The target is the serine aminopeptidase S33 domain-containing protein from Aphanomyces astaci.

Target sequence: MAAFHQLPFTKFARSTGQHIAYSKLDPSVASTSASRTFVCVADLGEIRYTYRFLAPLLAQAGHTAYMVDLRGMGDSSSRYSSYSVESCTEDIDALVESIASPVA

Starting nanobody, numbered sequentially along its chain: QVQLQESGGGLVQAGGSLRLSCTTSGLTSSIFMISWFRQAPGEEREFVGAILVASGYTDYADSVKGRFTISRDNAKNTFYLQMNSLKTEDTAVYYCAAILSSRGRIVILRFYWGQGTQVTVSS

In silico complex, binder last:
């Protein structure tokens, strides 16, 4: 069974027809004032599934975890014009901003 | 950036013990977690165990629970994987990985990998 490619994901739109894939894990216990949101970014050459053991630990501690594929990796789009560190950082910053400022 | 160097791998007989080291340098104050993974030829990289740096909380894969222990030194720049009651199934390249965090309400975690150290358990 090829479990890596079957991990459900959400598409976060970045440019026309391009997205960054992430999987969100909700807290498994009630959140507190100490609860935080973790954006777990897979390293270049890896995919978000690398966080499959960490994310449940975060959820058990009352945190939210997002496991993210960088552009060109895993379930993220691979038709970007740039794969620079700056472009990858912009993707993560945009996702973080979306998380911090949800639609009211 | 953080740099990781594993050491302590080698050949050991089944039932024996071995201690792996993961020495960290660079931006070490941002280390959120140190974890150990292993990979045997033709298999996917497998989680072995992890330590959350601030709390000292550890967790282990079921296959190594009770036999492997993660610890750290007083300087907190070296982490250890103590492997006891070794089995031939434990033969693999062992990798340490650091997960760094950013500050703030939303924390960004990124993996940094070492180069690996070979552990061979002979029967």
């Amino acid at each position: 069974m090829a479990a890596f490619h079957q991990l459900p994901f959400t598409k976060f739109a970045r440019s026309t027809g391009q997205h960054i894939a992430y999987s969100k894990l909700d807290p498994s216990v009630a959140s507190t004032s100490a609860s935080r949101t973790f954006v777990c970014v897979a390293d270049l050459g890896e995919i978000r599934y690398t966080y499959r053991f960490l994310a449940p630990l975060l959820a058990q501690a009352g945190h939210t975890a997002y496991m993210v594929d960088l552009r060109g990796m895993g379930d993220s789009s691979s038709r970007y014009s740039s794969y620079s560190v700056e472009s990858c950082t912009e993707d993560i910053d945009a996702l973080v901003e979306s998380i911090a400022s949800p639609v009211a | 950036q953080v740099q990781l160097q594993e050491s302590g791998g080698g050949l050991v007989q089944a039932g024996g013990s071995l201690r792996l080291s993961c020495t960290t340098s660079g931006l070490t104050s941002s280390i959120f977690m140190i974890s150990w993974f292993r990979q045997a030829p033709g298999e996917e990289r497998e989680f072995v165990g992890a330590i959350l740096v601030a709390s000292g909380y550890t967790d282990y894969a079921d296959s190594v629970k009770g036999r492997f222990t993660i610890s750290r030194d007083n300087a907190k720049n070296t982490f250890y994987l103590q492997m006891n009651s070794l089995k031939t199934e434990d033969t693999a390249v062992y990798y340490c990985a650091a997960i760094l965090s950013s500050r703030g309400r939303i924390v960004i975690l990124r993996f940094y990998w070492g180069q690996g150290t070979q552990v061979t358990v002979s029967s």

All structures and binding outcomes here are computed predictions, not laboratory measurements.

Q: The binder's Phe32, in CDR1, rests against target Phe38 and Leu58, and its Ile106, in CDR3, against target Val96, Ile99 and Ala100. Does Phe32Tyr + Ile106Val leave binding unchanged?

A: No, predicted binding goes down. The variant cannot be placed reliably on the target, so its contacts are unknown. Adding a hydroxyl or removing a carbon could each disturb a hydrophobic contact.

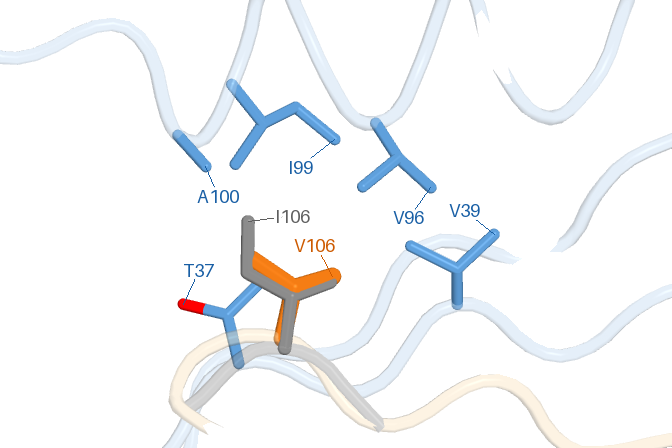
Ile106Val beside target Val96, Ile99 and Ala100, with the old side chain gray, the new one orange and target residues blue. The close-ups each come from a single predicted structure, whose polar contacts are dashed; the description keeps to bonds found in a majority of the models.

Q: Neither the binder's Ser55, in CDR2, nor its Arg103, in CDR3, keeps a steady hold on the target. Is this binder improved by Ser55Glu + Arg103Ser?

A: It appears so in the prediction, and both substitutions carry forward. Glu55 still has no lasting contact and Ser103 only grazes target Arg36, so contacts explain little. Removing a positive charge near that arginine may help.

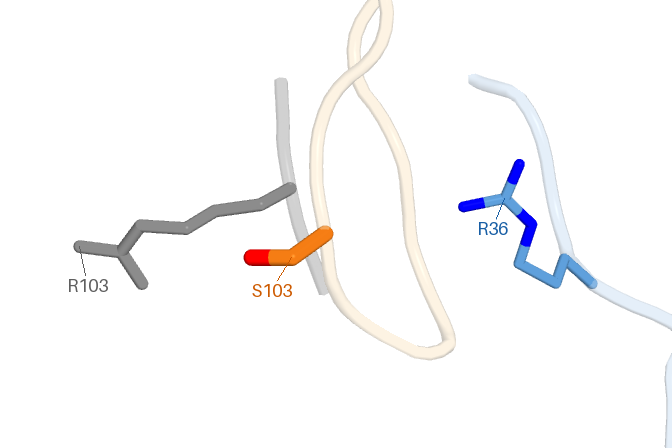
Arg103Ser beside target Arg36.

Q: The binder's Gly104, in CDR3, just brushes target Arg36. Gly104Ser would impair recognition of the target. True?

A: Not true; predicted recognition improves greatly, and this becomes the best design so far. Ser104 makes a backbone hydrogen bond with target Arg36, while binder Ser102 loses one. The binder's Phe47, Leu52 and Glu55 gain contacts with target Leu54, Leu57 and Ala61 respectively, although its Leu109 and Phe111 each give one up. Serine is less flexible than glycine and may steady the loop.

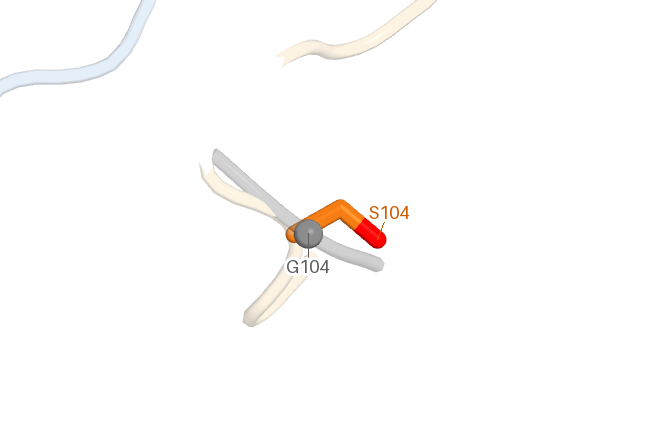
Gly104Ser, with no target residue close enough to be drawn.

Q: In CDR3, the binder's Ile106 meets target Val96, Ile99 and Ala100, and its Ile108 meets target Ile92 and Val96. Is Ile106Gln + Ile108Leu tolerated without loss of affinity?

A: No, predicted affinity falls sharply. Gln106 touches target Thr37 and Val96, while Leu108 trades its helix contacts for target Val41. A polar amide probably suits this greasy helix poorly, and leucine's different branching may also fit less well.

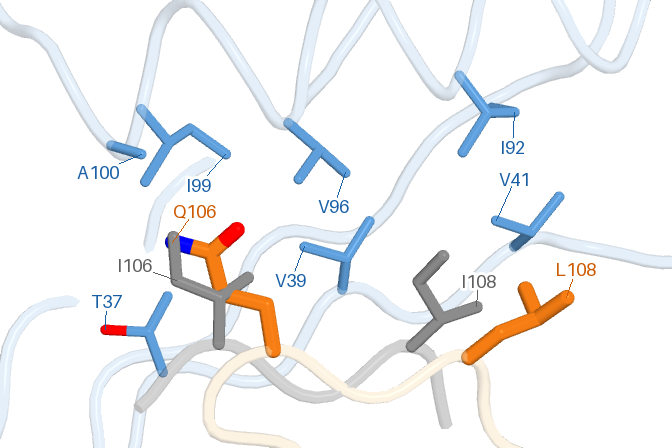
Ile106Gln + Ile108Leu among target Thr37, Val41, Ile92, Val96, Ile99 and Ala100.

Q: The binder's Ala50, in CDR2, lightly touches target Leu54 and Leu57, and its Ser104 hydrogen-bonds to target Arg36. Would you expect Ala50Arg + Ser104Arg to help this binder engage the target?

A: No, it should hinder engagement severely. Arg104 keeps the backbone bond and Arg50 reaches target Phe53 and Leu57, but the binder's Phe32 and Phe47 lose hydrophobic contacts. Likely problems are a bulky charge against a nonpolar helix and a positive charge near target Arg36.

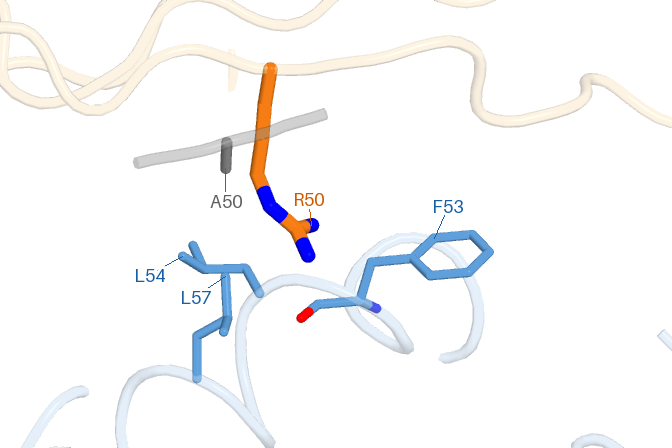
Ala50Arg beside target Phe53, Leu54 and Leu57.

Q: The binder's Ser103 grazes target Arg36. Its Val107 pairs backbone to backbone with target Thr37 and Val39 and leans on target Phe38. Does Ser103Gln + Val107Asp leave binding unchanged?

A: No, computed binding goes down. Gln103 remains peripheral, while Asp107 keeps valine's contacts and adds a salt bridge to target Arg36. Binder Glu55 and Tyr57, however, lose contacts with target Ala61 and Gln60. The salt bridge may not repay the cost of putting a charge against an aromatic ring.

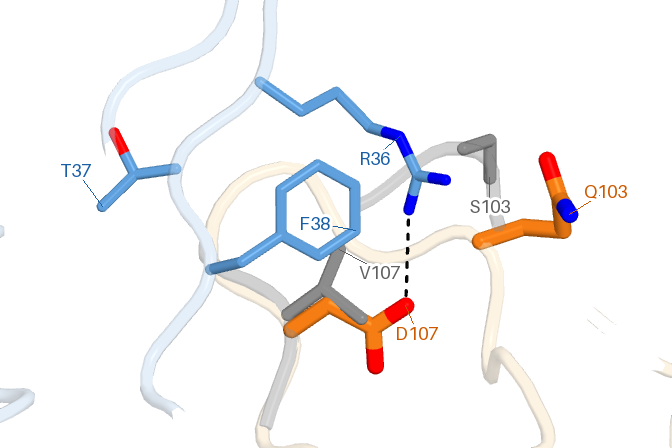
Ser103Gln + Val107Asp beside target Arg36, Thr37 and Phe38.

Q: The binder's Met33, in CDR1, lies against target Leu54. Is this binder improved by Met33Phe?

A: It appears not; predicted binding worsens greatly. Phe33 still touches target Leu54, but the binder shifts, and its Phe47 and Phe111 both lose that leucine. A rigid ring seems unable to fit where flexible methionine does.

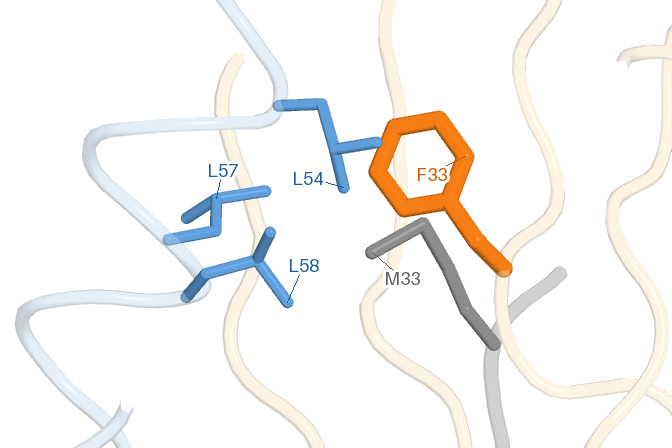
Met33Phe beside target Leu54, Leu57 and Leu58.

Q: The binder's Ser103 sits at the edge of target Arg36, and its Ile106 covers target Val96, Ile99 and Ala100. Ser103Asp + Ile106Met would impair recognition of the target. True?

A: True, predicted recognition is badly impaired. Asp103 only brushes the arginine, while Met106 keeps all three partners and adds target Thr37. The contacts do not explain the drop, though methionine may be less suited to a strand-like backbone than isoleucine.

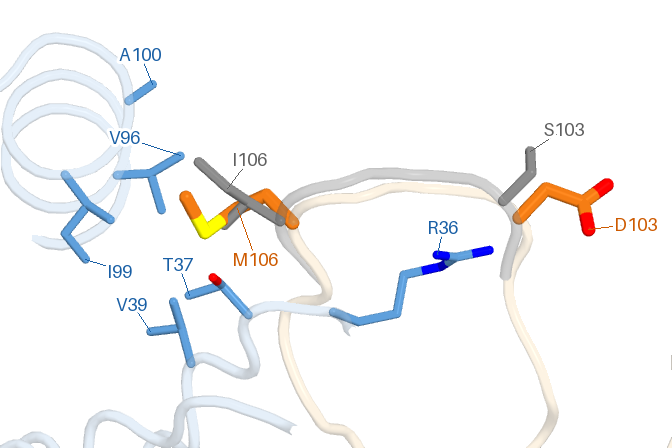
Ser103Asp + Ile106Met near target Arg36, Thr37, Val96, Ile99 and Ala100.

Q: The binder's Ser35, in CDR1, has only slight contact with target Leu54, while its Ile106 sits on target Val96, Ile99 and Ala100. Is Ser35Ile + Ile106Leu tolerated without loss of affinity?

A: No, modelled affinity is lost. Ile35 presses against target Leu54, and Leu106 gains target Thr37 and Val39 but gives up Ala100. Crowding at position 35 or altered shape at 106 could outweigh the added hydrophobic contact.

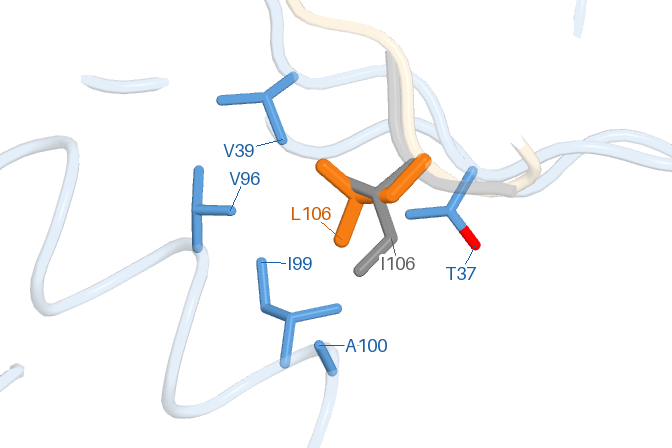
Ile106Leu among target Thr37, Val39, Val96, Ile99 and Ala100.

Q: The binder's Tyr57, in CDR2, lies on target Gln60 and Ala61. Its Leu109, in CDR3, touches target Cys40 and shares a backbone hydrogen bond with target Val39. Would you expect Tyr57Phe + Leu109Ile to help this binder engage the target?

A: No, predicted engagement seems unaffected, and neither substitution is kept. Both residues retain their contacts, and Ile109 adds target Phe38. The tyrosine hydroxyl looks dispensable, and position 109 appears to accept a similarly sized hydrophobic residue.

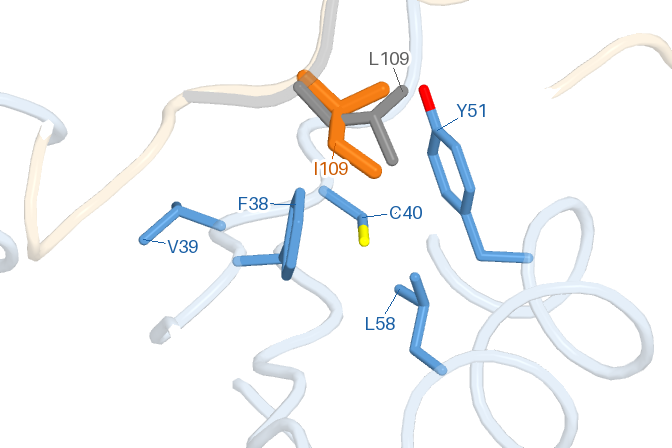
Leu109Ile beside target Phe38, Val39 and Cys40.

Q: The binder's Phe32 contacts target Phe38 and Leu58, and its Leu109 contacts target Val39 and Cys40. Does Phe32Ile + Leu109Glu leave binding unchanged?

A: No, predicted binding goes down steeply. Ile32 keeps only target Phe38. Glu109 preserves the backbone bond but sits against target Phe38 and Cys40. Burying a carboxylate there is a plausible cause, though the pair is tested only together.

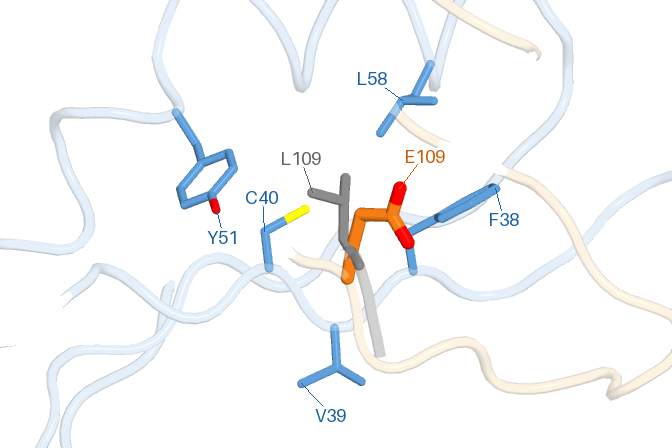
Leu109Glu beside target Phe38, Val39 and Cys40.

Q: The binder's Leu52, in CDR2, touches target Leu57, and its Leu109 lies along target Val39 and Cys40. Is this binder improved by Leu52Phe + Leu109Phe?

A: It appears not; computed binding worsens. Both rings reach target Leu54, and Phe109 adds target Phe38 and a backbone bond with Val41. But the binder moves, and its Phe32 loses target Phe38 and Leu58. The extra bulk probably displaces existing contacts.

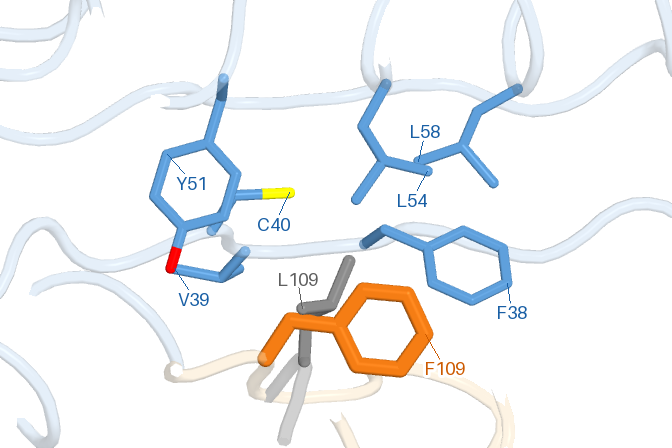
Leu109Phe among target Phe38, Val39, Cys40 and Leu54.

Q: In CDR2, the binder's Leu52 meets target Leu57 and its Glu55 meets target Ala61. Leu52Ile + Glu55Asp would impair recognition of the target. True?

A: True, predicted recognition is severely impaired. No trustworthy binding arrangement emerges, so contacts offer no explanation. Aspartate's shorter reach might matter, but this variant cannot separate the two substitutions.

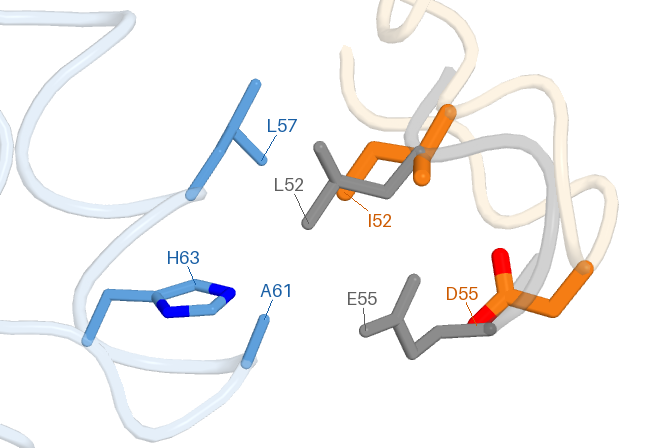
Leu52Ile + Glu55Asp near target Leu57, Ala61 and His63.

Q: The binder's Met33 rests on target Leu54, and its Ile108 on target Ile92 and Val96. Is Met33Phe + Ile108Val tolerated without loss of affinity?

A: No, predicted affinity drops heavily. Phe33 touches target Leu54 and Leu57, but binder Phe47 and Phe111 again lose target Leu54. The shorter Val108 no longer reaches target Val96. Met33Phe alone already does comparable harm, so valine's share is unclear.

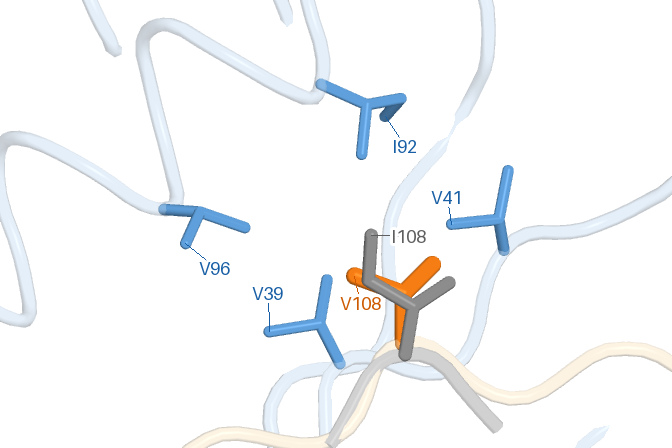
Ile108Val beside target Val39, Val41, Ile92 and Val96.

Q: The binder's Phe32 lies against target Phe38 and Leu58, and its Leu52 against target Leu57. Would you expect Phe32Val + Leu52Ile to help this binder engage the target?

A: Yes, it should help, and this becomes the best design so far. Val32 keeps only target Phe38, but Ile52 spans target Leu57, Leu58 and Ala61. Binder Met33 also gains target Leu57 and Leu58, and binder Ile99 gains target Phe38. Removing the ring may let its neighbors settle closer. Each position fares poorly in earlier pairings, so the combination seems to matter.

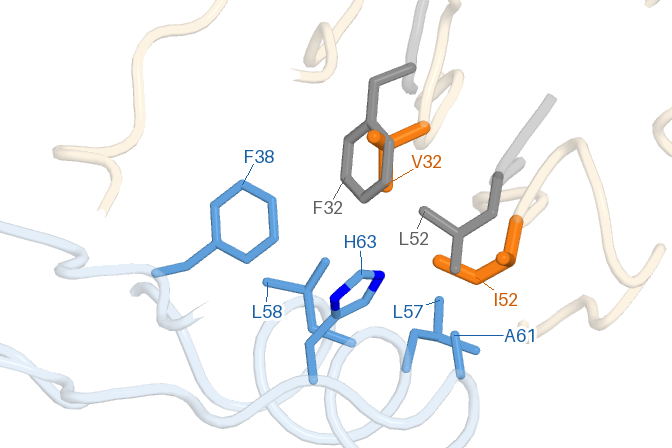
Phe32Val + Leu52Ile among target Phe38, Leu57, Leu58 and Ala61.

Q: The binder's Met33 now touches target Leu54, Leu57 and Leu58. In this setting, does Met33Phe leave binding unchanged?

A: No, predicted binding goes down a long way. Phe33 touches the same three leucines, so the contacts do not account for it. Methionine may simply mold to them better than a flat ring.

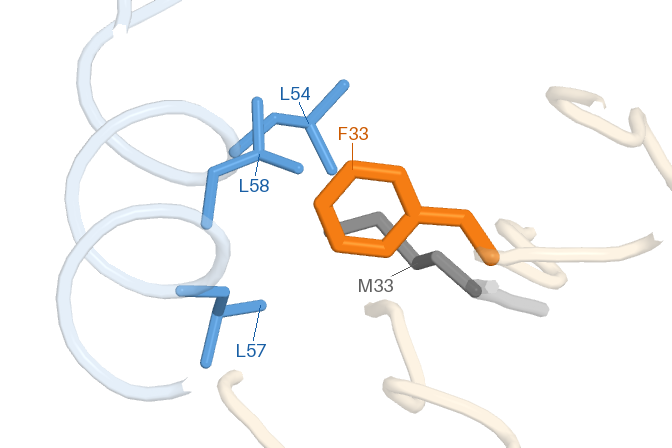
Met33Phe against target Leu54, Leu57 and Leu58.

Q: The binder's Asp59, in CDR2, touches target Leu57, and its Leu100, in CDR3, skims target Phe38. Is this binder improved by Asp59Glu + Leu100Ile?

A: It appears not; the prediction hardly changes, and the pair is left behind. Both new residues keep the old contacts, though binder Leu109 loses its contact with target Phe38. These conservative swaps probably preserve what matters at both sites.

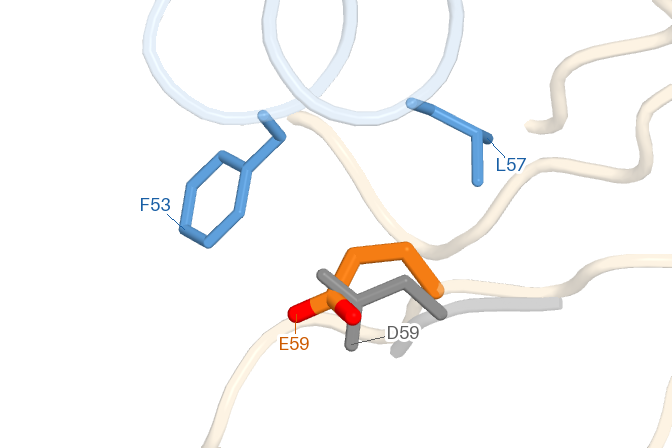
Asp59Glu beside target Phe53 and Leu57.

Q: In CDR3, the binder's Ser102 makes a backbone hydrogen bond with target Arg36. Its Leu109 touches target Phe38 and Cys40 and bonds to the backbone of target Val39. Ser102Gly + Leu109Ala would impair recognition of the target. True?

A: True, modelled recognition is impaired. Gly102 loses the hydrogen bond. Ala109 keeps target Val39 and Cys40 and adds a backbone bond with Val41, but no longer reaches Phe38. A looser loop and less hydrophobic cover could both contribute.

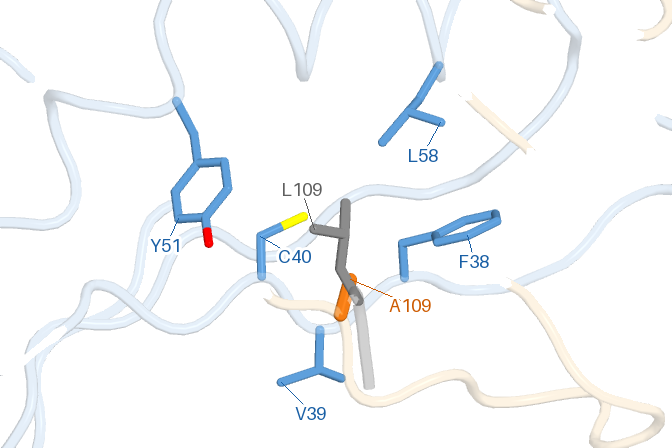
Leu109Ala beside target Phe38, Val39 and Cys40.

Q: The binder's Met33 contacts target Leu54, Leu57 and Leu58, and its Leu109 contacts target Phe38, Val39 and Cys40. Is Met33Phe + Leu109Ala tolerated without loss of affinity?

A: No, predicted affinity is lost. Phe33 misses target Leu58, Ala109 misses target Phe38, and binder Phe47 and Phe111 lose target Leu54. The drop is smaller than with Met33Phe alone, perhaps because alanine leaves some room for the ring.

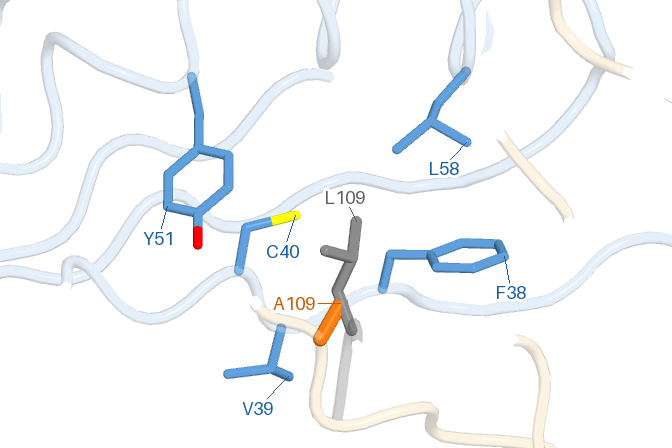
Leu109Ala near target Phe38, Cys40 and Leu58.

The best design overall carries Phe32Val + Leu52Ile + Ser55Glu + Arg103Ser + Gly104Ser. It is predicted to bind far better than the starting nanobody, with a confidently modelled interface.

Final sequence: QVQLQESGGGLVQAGGSLRLSCTTSGLTSSIVMISWFRQAPGEEREFVGAIIVAEGYTDYADSVKGRFTISRDNAKNTFYLQMNSLKTEDTAVYYCAAILSSSSRIVILRFYWGQGTQVTVSS

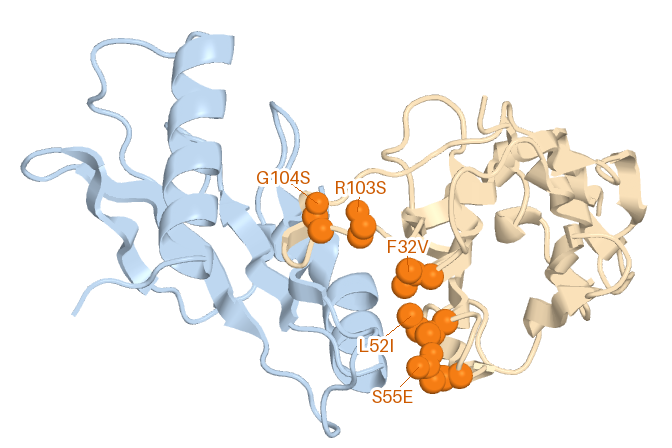
The whole final complex, with the target pale blue, the binder pale orange and side chains that differ from the start shown as orange spheres.

The predictions favor a binder whose CDR3 lies along the target's strand. Binder Arg105, Val107 and Leu109 pair with the backbone of target Thr37 and Val39, while the serines at 102 and 104 make backbone hydrogen bonds with target Arg36. Serine is preferred to glycine at 104. Branched hydrophobic side chains fill in around this strand: binder Ile106 and Ile108 face the target helix carrying Ile92, Val96, Ile99 and Ala100, while binder Val32, Ile99, Val107 and Leu109 gather around target Phe38.

On the target's Phe53 to Ala61 stretch, the predictions favor flexible methionine at binder position 33 and isoleucine at 52, the latter paired with valine at 32. Binder Phe47 and Phe111 cover target Leu54, and binder Glu55 and an aromatic ring at 57 meet the end of that helix.

The clearest thing to avoid is phenylalanine at binder position 33. Though tested only in pairs, charges at binder positions 50, 107 or 109, added bulk at 35, 52 or 109, alanine at 109, and replacements for either isoleucine at 106 or 108 also accompany weaker predicted binding. A close hydrophobic fit appears to matter more to this target than extra contacts.